# Fitting a minibinder to a helical patch on an OLD-like TOPRIM domain

The chemical problem at this site was how to cover a low, greasy surface of alanine, leucine and valine while also accommodating the arginines and other polar groups around it. The target was an OLD protein-like TOPRIM domain-containing protein from Actinomycetes, and the binder had 81 residues. All structures and binding changes here were computed, not measured.

Target sequence: MGASSRARTVVLVEGESDRLALAAAARRLGVDLGASSVEVLSMRGITNLRAHLLAHAAGPDRTRILGLYDTNEVGQVVRALAAVGMLRTVPVDPAALESLGFYGCVGDLEDEVIRAAGSAEVERSLAASGDLAKFRTFQSQPAQRERTIEAQLHRFAGTASGRKAGFAVDIILRIPAERMPGPLVRLIADAVGEPS

Starting binder: MSKEEKIEKLKELVKRIAKRDGGEDDMLVRMLLDVIDDLLEDGVENVDFEFLAKIILKIFKKDPRFKLTEEDIEELYSIIS

Co-folded model of the target and the binder:
Amino acid sequence: MGASSRARTVVLVEGESDRLALAAAARRLGVDLGASSVEVLSMRGITNLRAHLLAHAAGPDRTRILGLYDTNEVGQVVRALAAVGMLRTVPVDPAALESLGFYGCVGDLEDEVIRAAGSAEVERSLAASGDLAKFRTFQSQPAQRERTIEAQLHRFAGTASGRKAGFAVDIILRIPAERMPGPLVRLIADAVGEPS
Amino acid sequence: MSKEEKIEKLKELVKRIAKRDGGEDDMLVRMLLDVIDDLLEDGVENVDFEFLAKIILKIFKKDPRFKLTEEDIEELYSIIS
Repeated sequence: MGASSRARTVVLVEGESDRLALAAAARRLGVDLGASSVEVLSMRGITNLRAHLLAHAAGPDRTRILGLYDTNEVGQVVRALAAVGMLRTVPVDPAALESLGFYGCVGDLEDEVIRAAGSAEVERSLAASGDLAKFRTFQSQPAQRERTIEAQLHRFAGTASGRKAGFAVDIILRIPAERMPGPLVRLIADAVGEPS
Repeated sequence: MSKEEKIEKLKELVKRIAKRDGGEDDMLVRMLLDVIDDLLEDGVENVDFEFLAKIILKIFKKDPRFKLTEEDIEELYSIIS
């Protein structure tokens, strides 16, 4: 295995909450990202994807770039990939983006974990963090009453910065490993696998 | 200076250095200009100017045709400040 050399892999995520969630999911799946030379970097916003891809193009050839994105932002991902020559045809479908190493959360990460856990388990997570009573008050507000439980949970998670930062992590740590959101599982598997 | 104005000034600086030093055909410079145009079109709200500046410098330092001056570097950081 002389120059097999472990290629460095960088997984780009939009924000810190995404980074923490992906790390928690890897832990739940029994995967040591560091042992596989995988680093997860927050871009501090999808806008900065282009600069990160360009940094890769300008850097050492041995770095793999993967990413997690929200499907609502797919246009920015496609344009960024095209700008650095990683994408030759547009439009693309999600399977094509996964073949380039980019994995999409339908809606956003919070939507993925709510769907994976189901509302009852999310409510149990809120109870464990002391937020369930606040959620019930939020739920009763006129602007929230007509929304689905999933939409209410998603919006509630965003009403305090500390809550948003821990929301996905708390759920990931509570649900069984076989219920982990598919995009996270596939991304983690790709990140620790050998490049083809 | 607005974020859009900063991006426009970065574009002009990149083009000026590339033309001055005969590197307008450099692939990374062309990609950089495309990235900058995309930012102007898609929005500049969350641009990480410090990181972008570092990438601009990295690209120009990579090809020996480019002769970055202290004045170029000072102008770059003045734009993003």

At the outset, the binder's second helix laid L28, M31, L32 and V35 across a patch including target L54, A57, A58 and V84. Its D38, E41 and D42 paired with target arginines, R50 or R79 or both. A binder loop reached target N48, and the third helix lay along target A51 to A58. Each variant was built on, and compared with, the best design so far, which I call the template.

## The helix faces and the connecting loop

The binder with V35I/F51L was predicted to be a weaker hit than the template. Binder I35 still touched target R50 and L54, and binder L51 still touched target A51 and H52. Binder L39 and I55 even gained packing, on target T47 and A51 respectively. The contacts did not explain the decline, and neither substitution could be blamed individually.

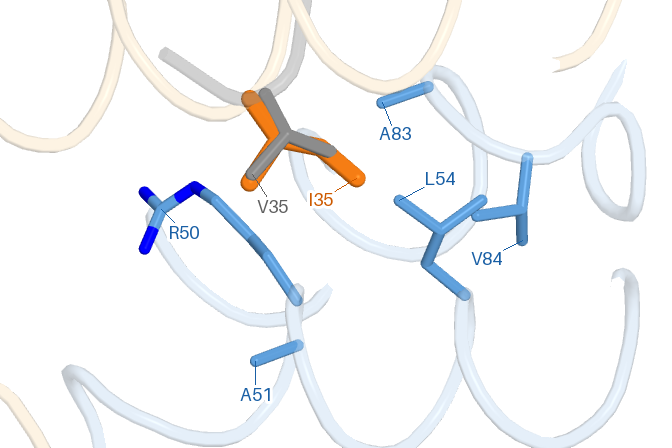
V35I beside target R50, A51, L54, A83 and V84, with the old side chain gray, the new one orange and target residues blue. Only one of the repeated predictions is pictured each time, with dashes for its possible hydrogen bonds; the description keeps to bonds found in a majority of the models.

Introducing F51I sharply decreased the binder's predicted affinity. The phenylalanine on the third helix had covered target A51 and H52, whereas isoleucine reached only A51. Binder D38 and E41 also lost their salt bridges to target R79. A shorter, branched side chain probably could not replace a flat ring lying against histidine.

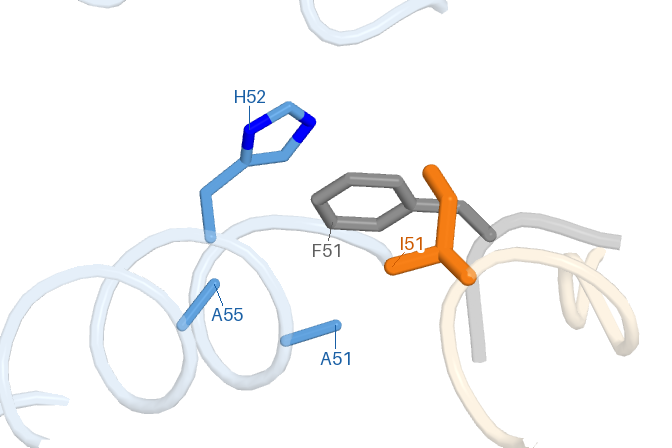
F51I with target A51, H52 and A55.

Next the binder's loop was altered by N46D, and its modelled grip tightened. Both residues made the same backbone hydrogen bond to target N48, while binder E41 lost its salt bridge to target R79. No new contact accounted for the gain, though that bridge was apparently dispensable. N46D entered the template.

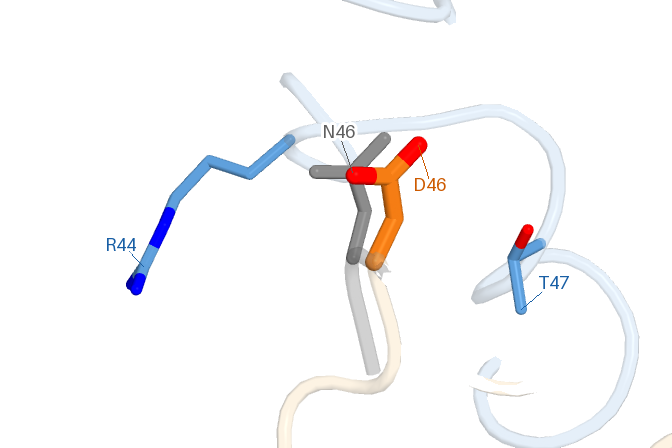
N46D with target R44 and T47.

With F51Y, predicted binding went down. Tyrosine kept the binder's packing on target A51 and H52 and added a hydrogen bond to H52. A hydroxyl gives up water to enter an interface, so the new bond may not have repaid that cost.

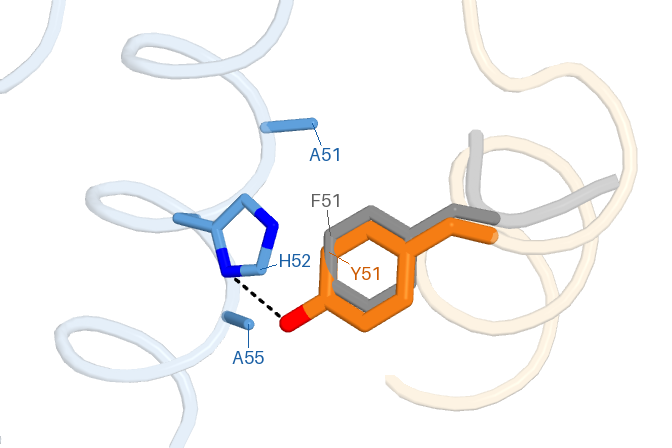
F51Y with target A51, H52 and A55.

L39V rendered the binder less sticky toward the target in the model. Leucine on the second helix had rested against target R50, but valine made no steady contact, and binder L28 lost touch with target A57. Arginine's hydrocarbon stem is a useful packing surface, and valine was probably too short to reach it.

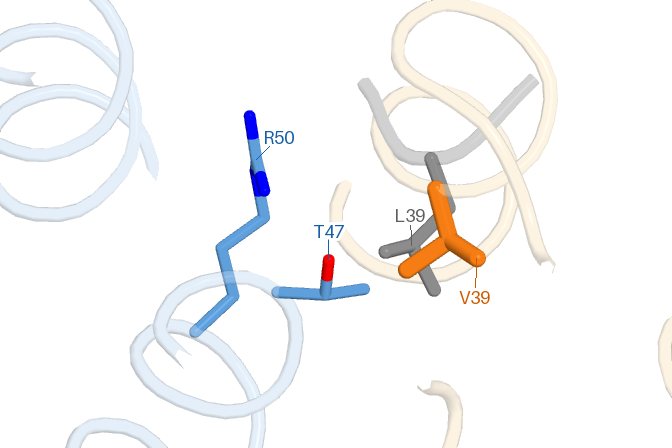
L39V with target T47 and R50.

The binder with L39K/K58E came out as a far weaker predicted hit. Binder K39 traded packing on target R50 for a hydrogen bond to target N48. On the third helix, K58 had packed on target A58 and bonded to the backbone of target A55, whereas glutamate only grazed the area.

Despite some new contacts elsewhere, binder D42 lost its bridge to target R50, and binder D48 its backbone bond to target N48. A lysine placed near arginine and an acid that could not donate a hydrogen bond were both plausible liabilities, but their effects were not separated.

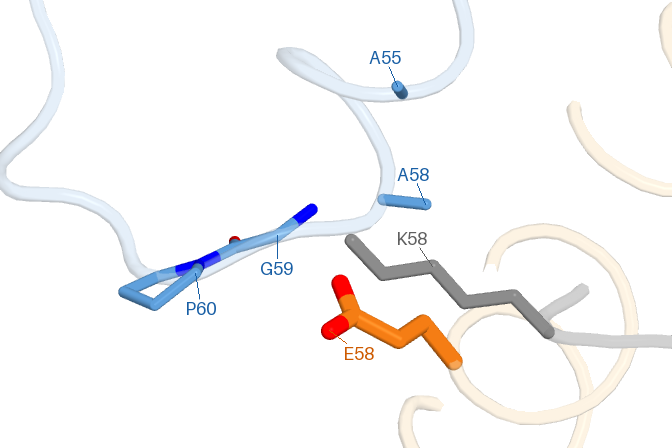
K58E with target A55, A58, G59 and P60.

## The loop and the arginine edge

Introducing V47I into the binder's loop decreased its computed affinity. Valine and isoleucine alike only brushed target T47 and N48. The extra carbon bought no packing, and the contacts left the loss unexplained.

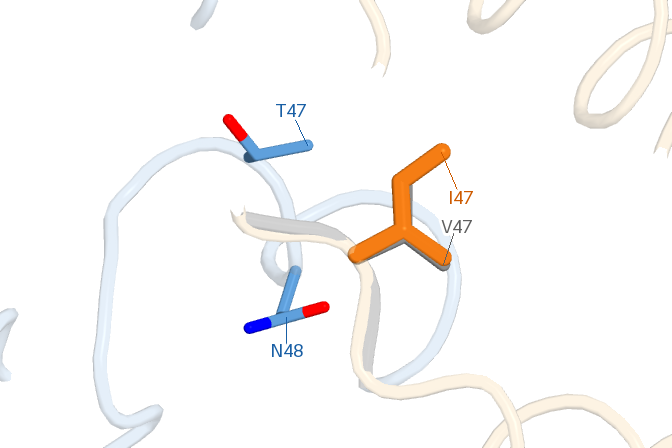
V47I with target T47 and N48.

The binder was then altered by D48Q/F51I, and its predicted grip loosened greatly, to the point that it could not be placed reliably on the target. In the template, binder D48 had a salt bridge to target R44 and a backbone bond to target N48, while F51 covered target A51 and H52. Glutamine removed the charge needed for that bridge. However, F51I had already been very damaging alone, so this said little about D48Q.

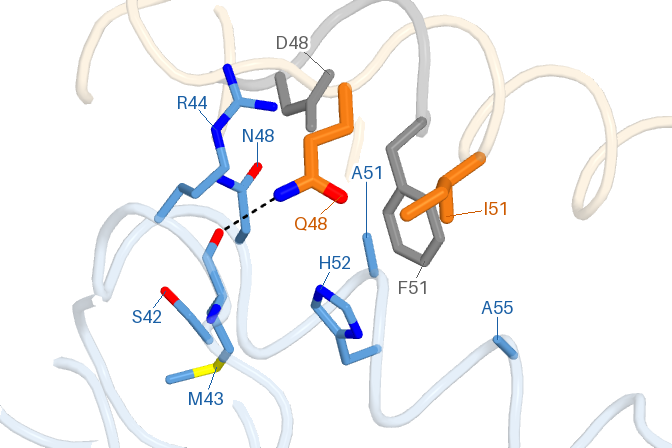
D48Q/F51I with target R44, N48, A51, H52 and A55.

For D34W/D38K, computed binding dropped steeply. Tryptophan packed on target A83, which binder D34 had hardly reached, and lysine still lay against target R50 as D38 had. Binder F51 gained contact with target A55, but L39 came off target R50. A positive charge near target R50 and R79 was a reasonable suspect, although the bulky tryptophan could also have contributed.

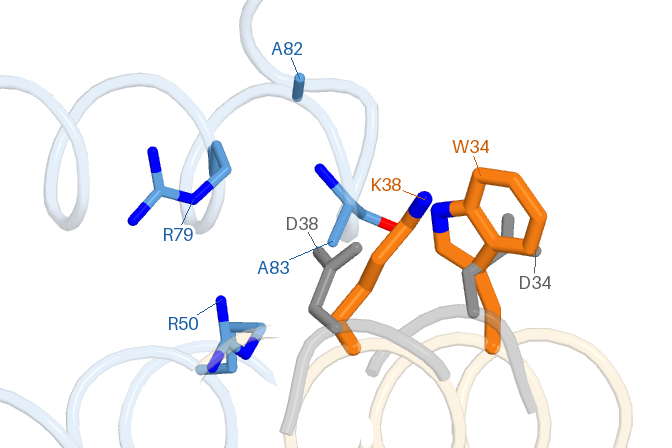
D34W/D38K with target R50, R79, A82 and A83.

## Around target L54 and N48

I55T made the binder stickier toward the target in the prediction. On the third helix, threonine retained isoleucine's packing on target L54 and A55, and binder F51 now reached target A55 too. The smaller side chain may have let the helix settle more comfortably, though that same F51 contact had also appeared in poorer variants. I55T joined N46D in the template.

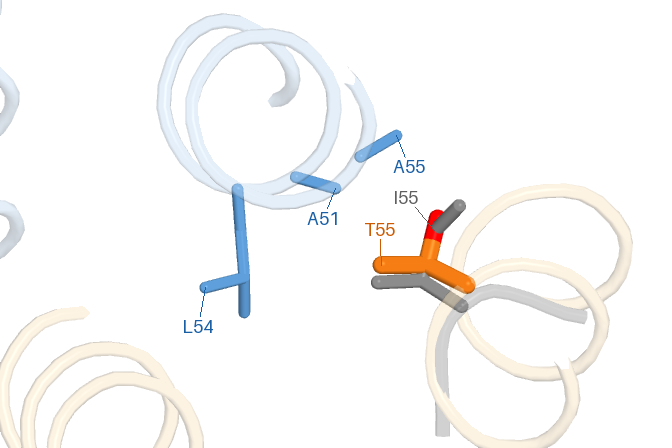
I55T with target A51, L54 and A55.

The binder with L32F/D48E was a much weaker hit by prediction, with no dependable bound arrangement. Binder L32 had packed on target L54, and binder D48 had made the backbone bond to target N48. Both replacements were larger, so either crowding on the helix or a disturbed loop was conceivable.

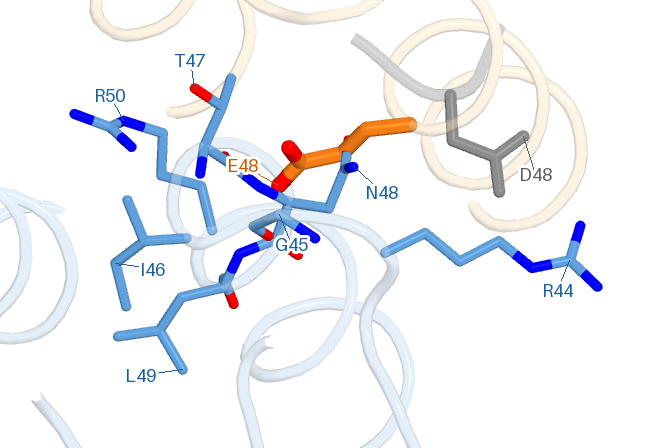
D48E, with the variant laid onto the earlier design's pose, near target R44, T47, N48 and R50.

## Positions away from the contact surface

Introducing I7V/D25E left the predicted affinity about unchanged. Binder position 7, in the first helix, and position 25, in a loop, had no steady target contact before or after. That fitted a quiet result for two conservative substitutions, and the template stayed as it was.

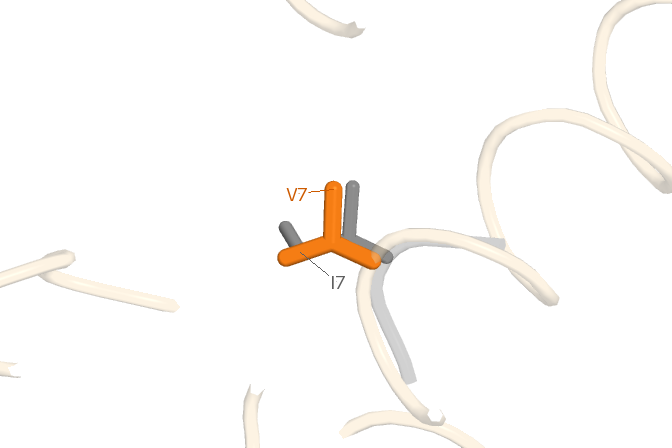
I7V, with no target residue close enough to be drawn.

When the binder was altered by D25E alone, its modelled grip also stayed about the same. The longer acid kept the charge and still made no lasting contact with the target. It was not carried forward from this variant.

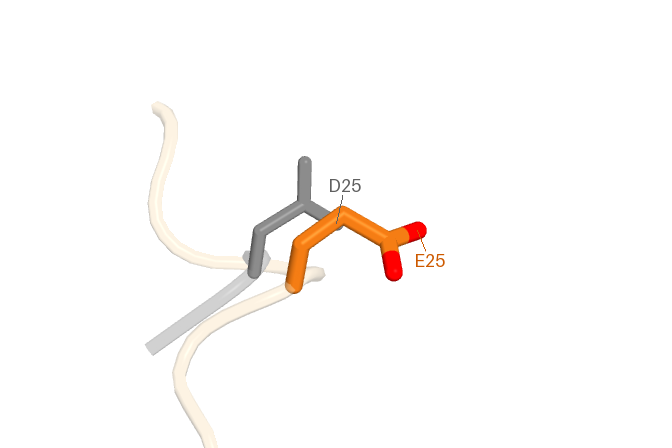
D25E, with no target residue close enough to be drawn.

## The loop backbone and the second helix

With D48E alone, predicted binding fell heavily, and again no trustworthy placement emerged. Binder D48 had held target N48 through a backbone bond and, in some models, paired with target R44. Since glutamate kept the charge, the likely issue was geometry: aspartate's short side chain may have supported the local backbone shape. This substitution was enough to account for the L32F/D48E result, leaving L32F unjudged.

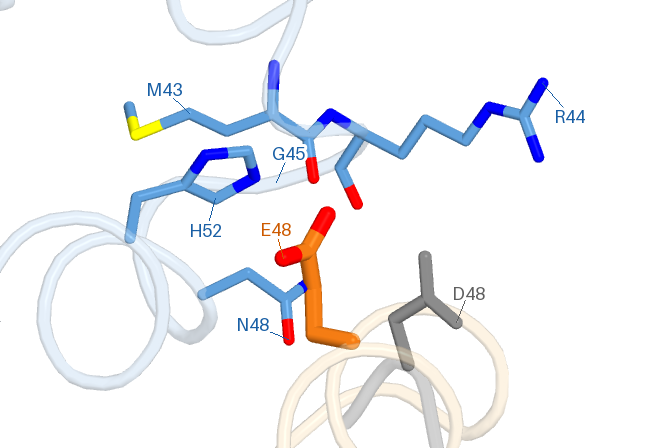
D48E, with the variant laid onto the earlier design's pose, near target R44, G45, N48 and H52.

D46G left the binder about as sticky as before in the model. Glycine preserved the backbone hydrogen bond to target N48 without any side chain. That argued against negative charge as the reason N46D had helped. The template kept D46.

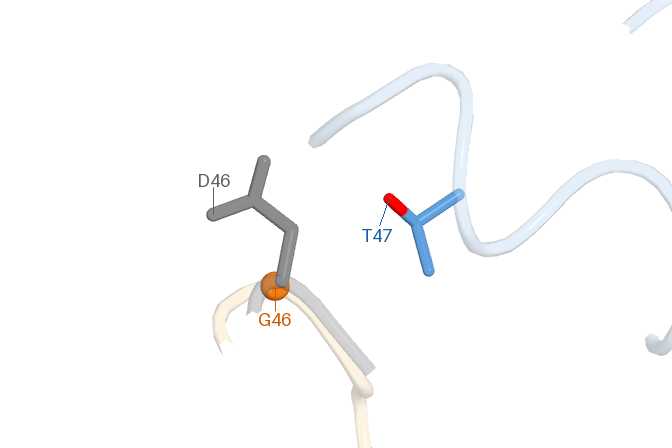
D46G with target T47.

The binder with D25E/V35H was predicted to be a stronger hit than the template. Binder E25 remained out of contact. On the second helix, V35 had packed on target R50 and L54, while histidine kept only R50. Binder T55 gained a hydrogen bond to the backbone of target A51, and binder K58 gained packing on target A55. Meanwhile binder L32 left target L54, and binder L39 and D42 lost their packing and salt bridge, respectively, with target R50.

Because D25E alone had been neutral, V35H was the likely driver. Its ring may have suited the arginine and shifted the helices enough for the threonine hydroxyl to find a partner. Both substitutions were kept.

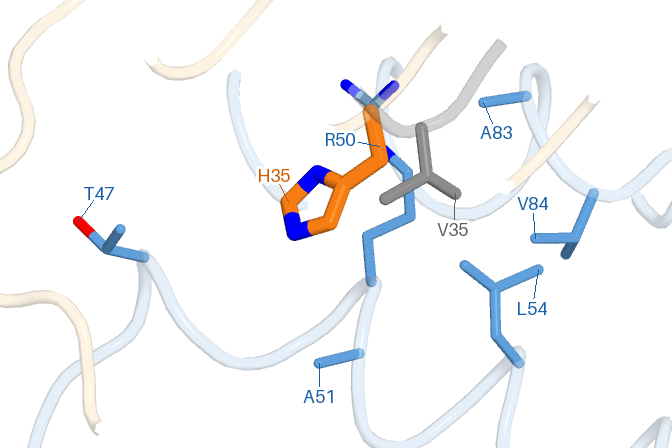
V35H with target T47, R50, A51, L54, A83 and V84.

## What the target wants from a binder

The best design overall carried D25E/V35H/N46D/I55T. It was predicted to bind far better than the starting binder, with a confidently modelled interface.

Final binder: MSKEEKIEKLKELVKRIAKRDGGEEDMLVRMLLDHIDDLLEDGVEDVDFEFLAKTILKIFKKDPRFKLTEEDIEELYSIIS

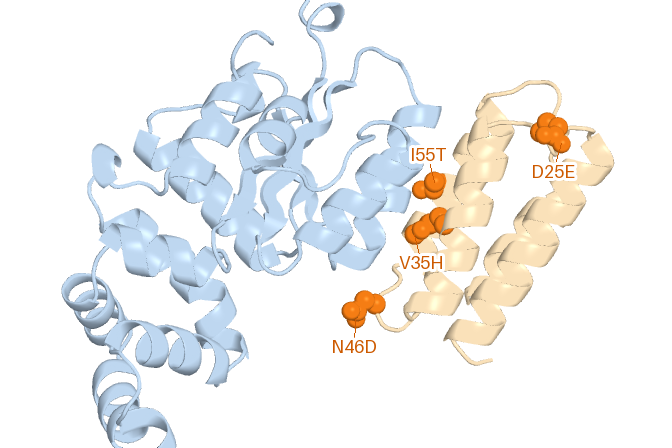
The whole final complex, with the target pale blue, the binder pale orange and side chains that differ from the start as orange spheres.

The predictions favored phenylalanine at binder position 51, over target A51, H52 and A55, and aspartate at binder position 48, by target R44 and N48. Isoleucine or tyrosine at 51 and glutamate at 48 were changes to avoid. In the binder's loop, position 46 worked through its backbone and accepted aspartate or glycine, while 47 preferred valine to isoleucine.

On the helices, the predictions favored a small, polar threonine at binder position 55 and, by inference, histidine at 35 against target R50. Binder L39 did better than valine. Binder L28 and M31 supplied hydrophobic cover, and K58 and K62 lay on target A58, though none was tested alone.

Along the arginine edge, the best design kept binder D38 paired with target R50 and R79, and D42 with R79. Both variants that put lysine there fared much worse, each alongside a second substitution. Overall, the predictions favored keeping that edge acidic and fitting side-chain shape closely to the surface, since added bulk or an extra hydrogen bond was no guarantee of a gain.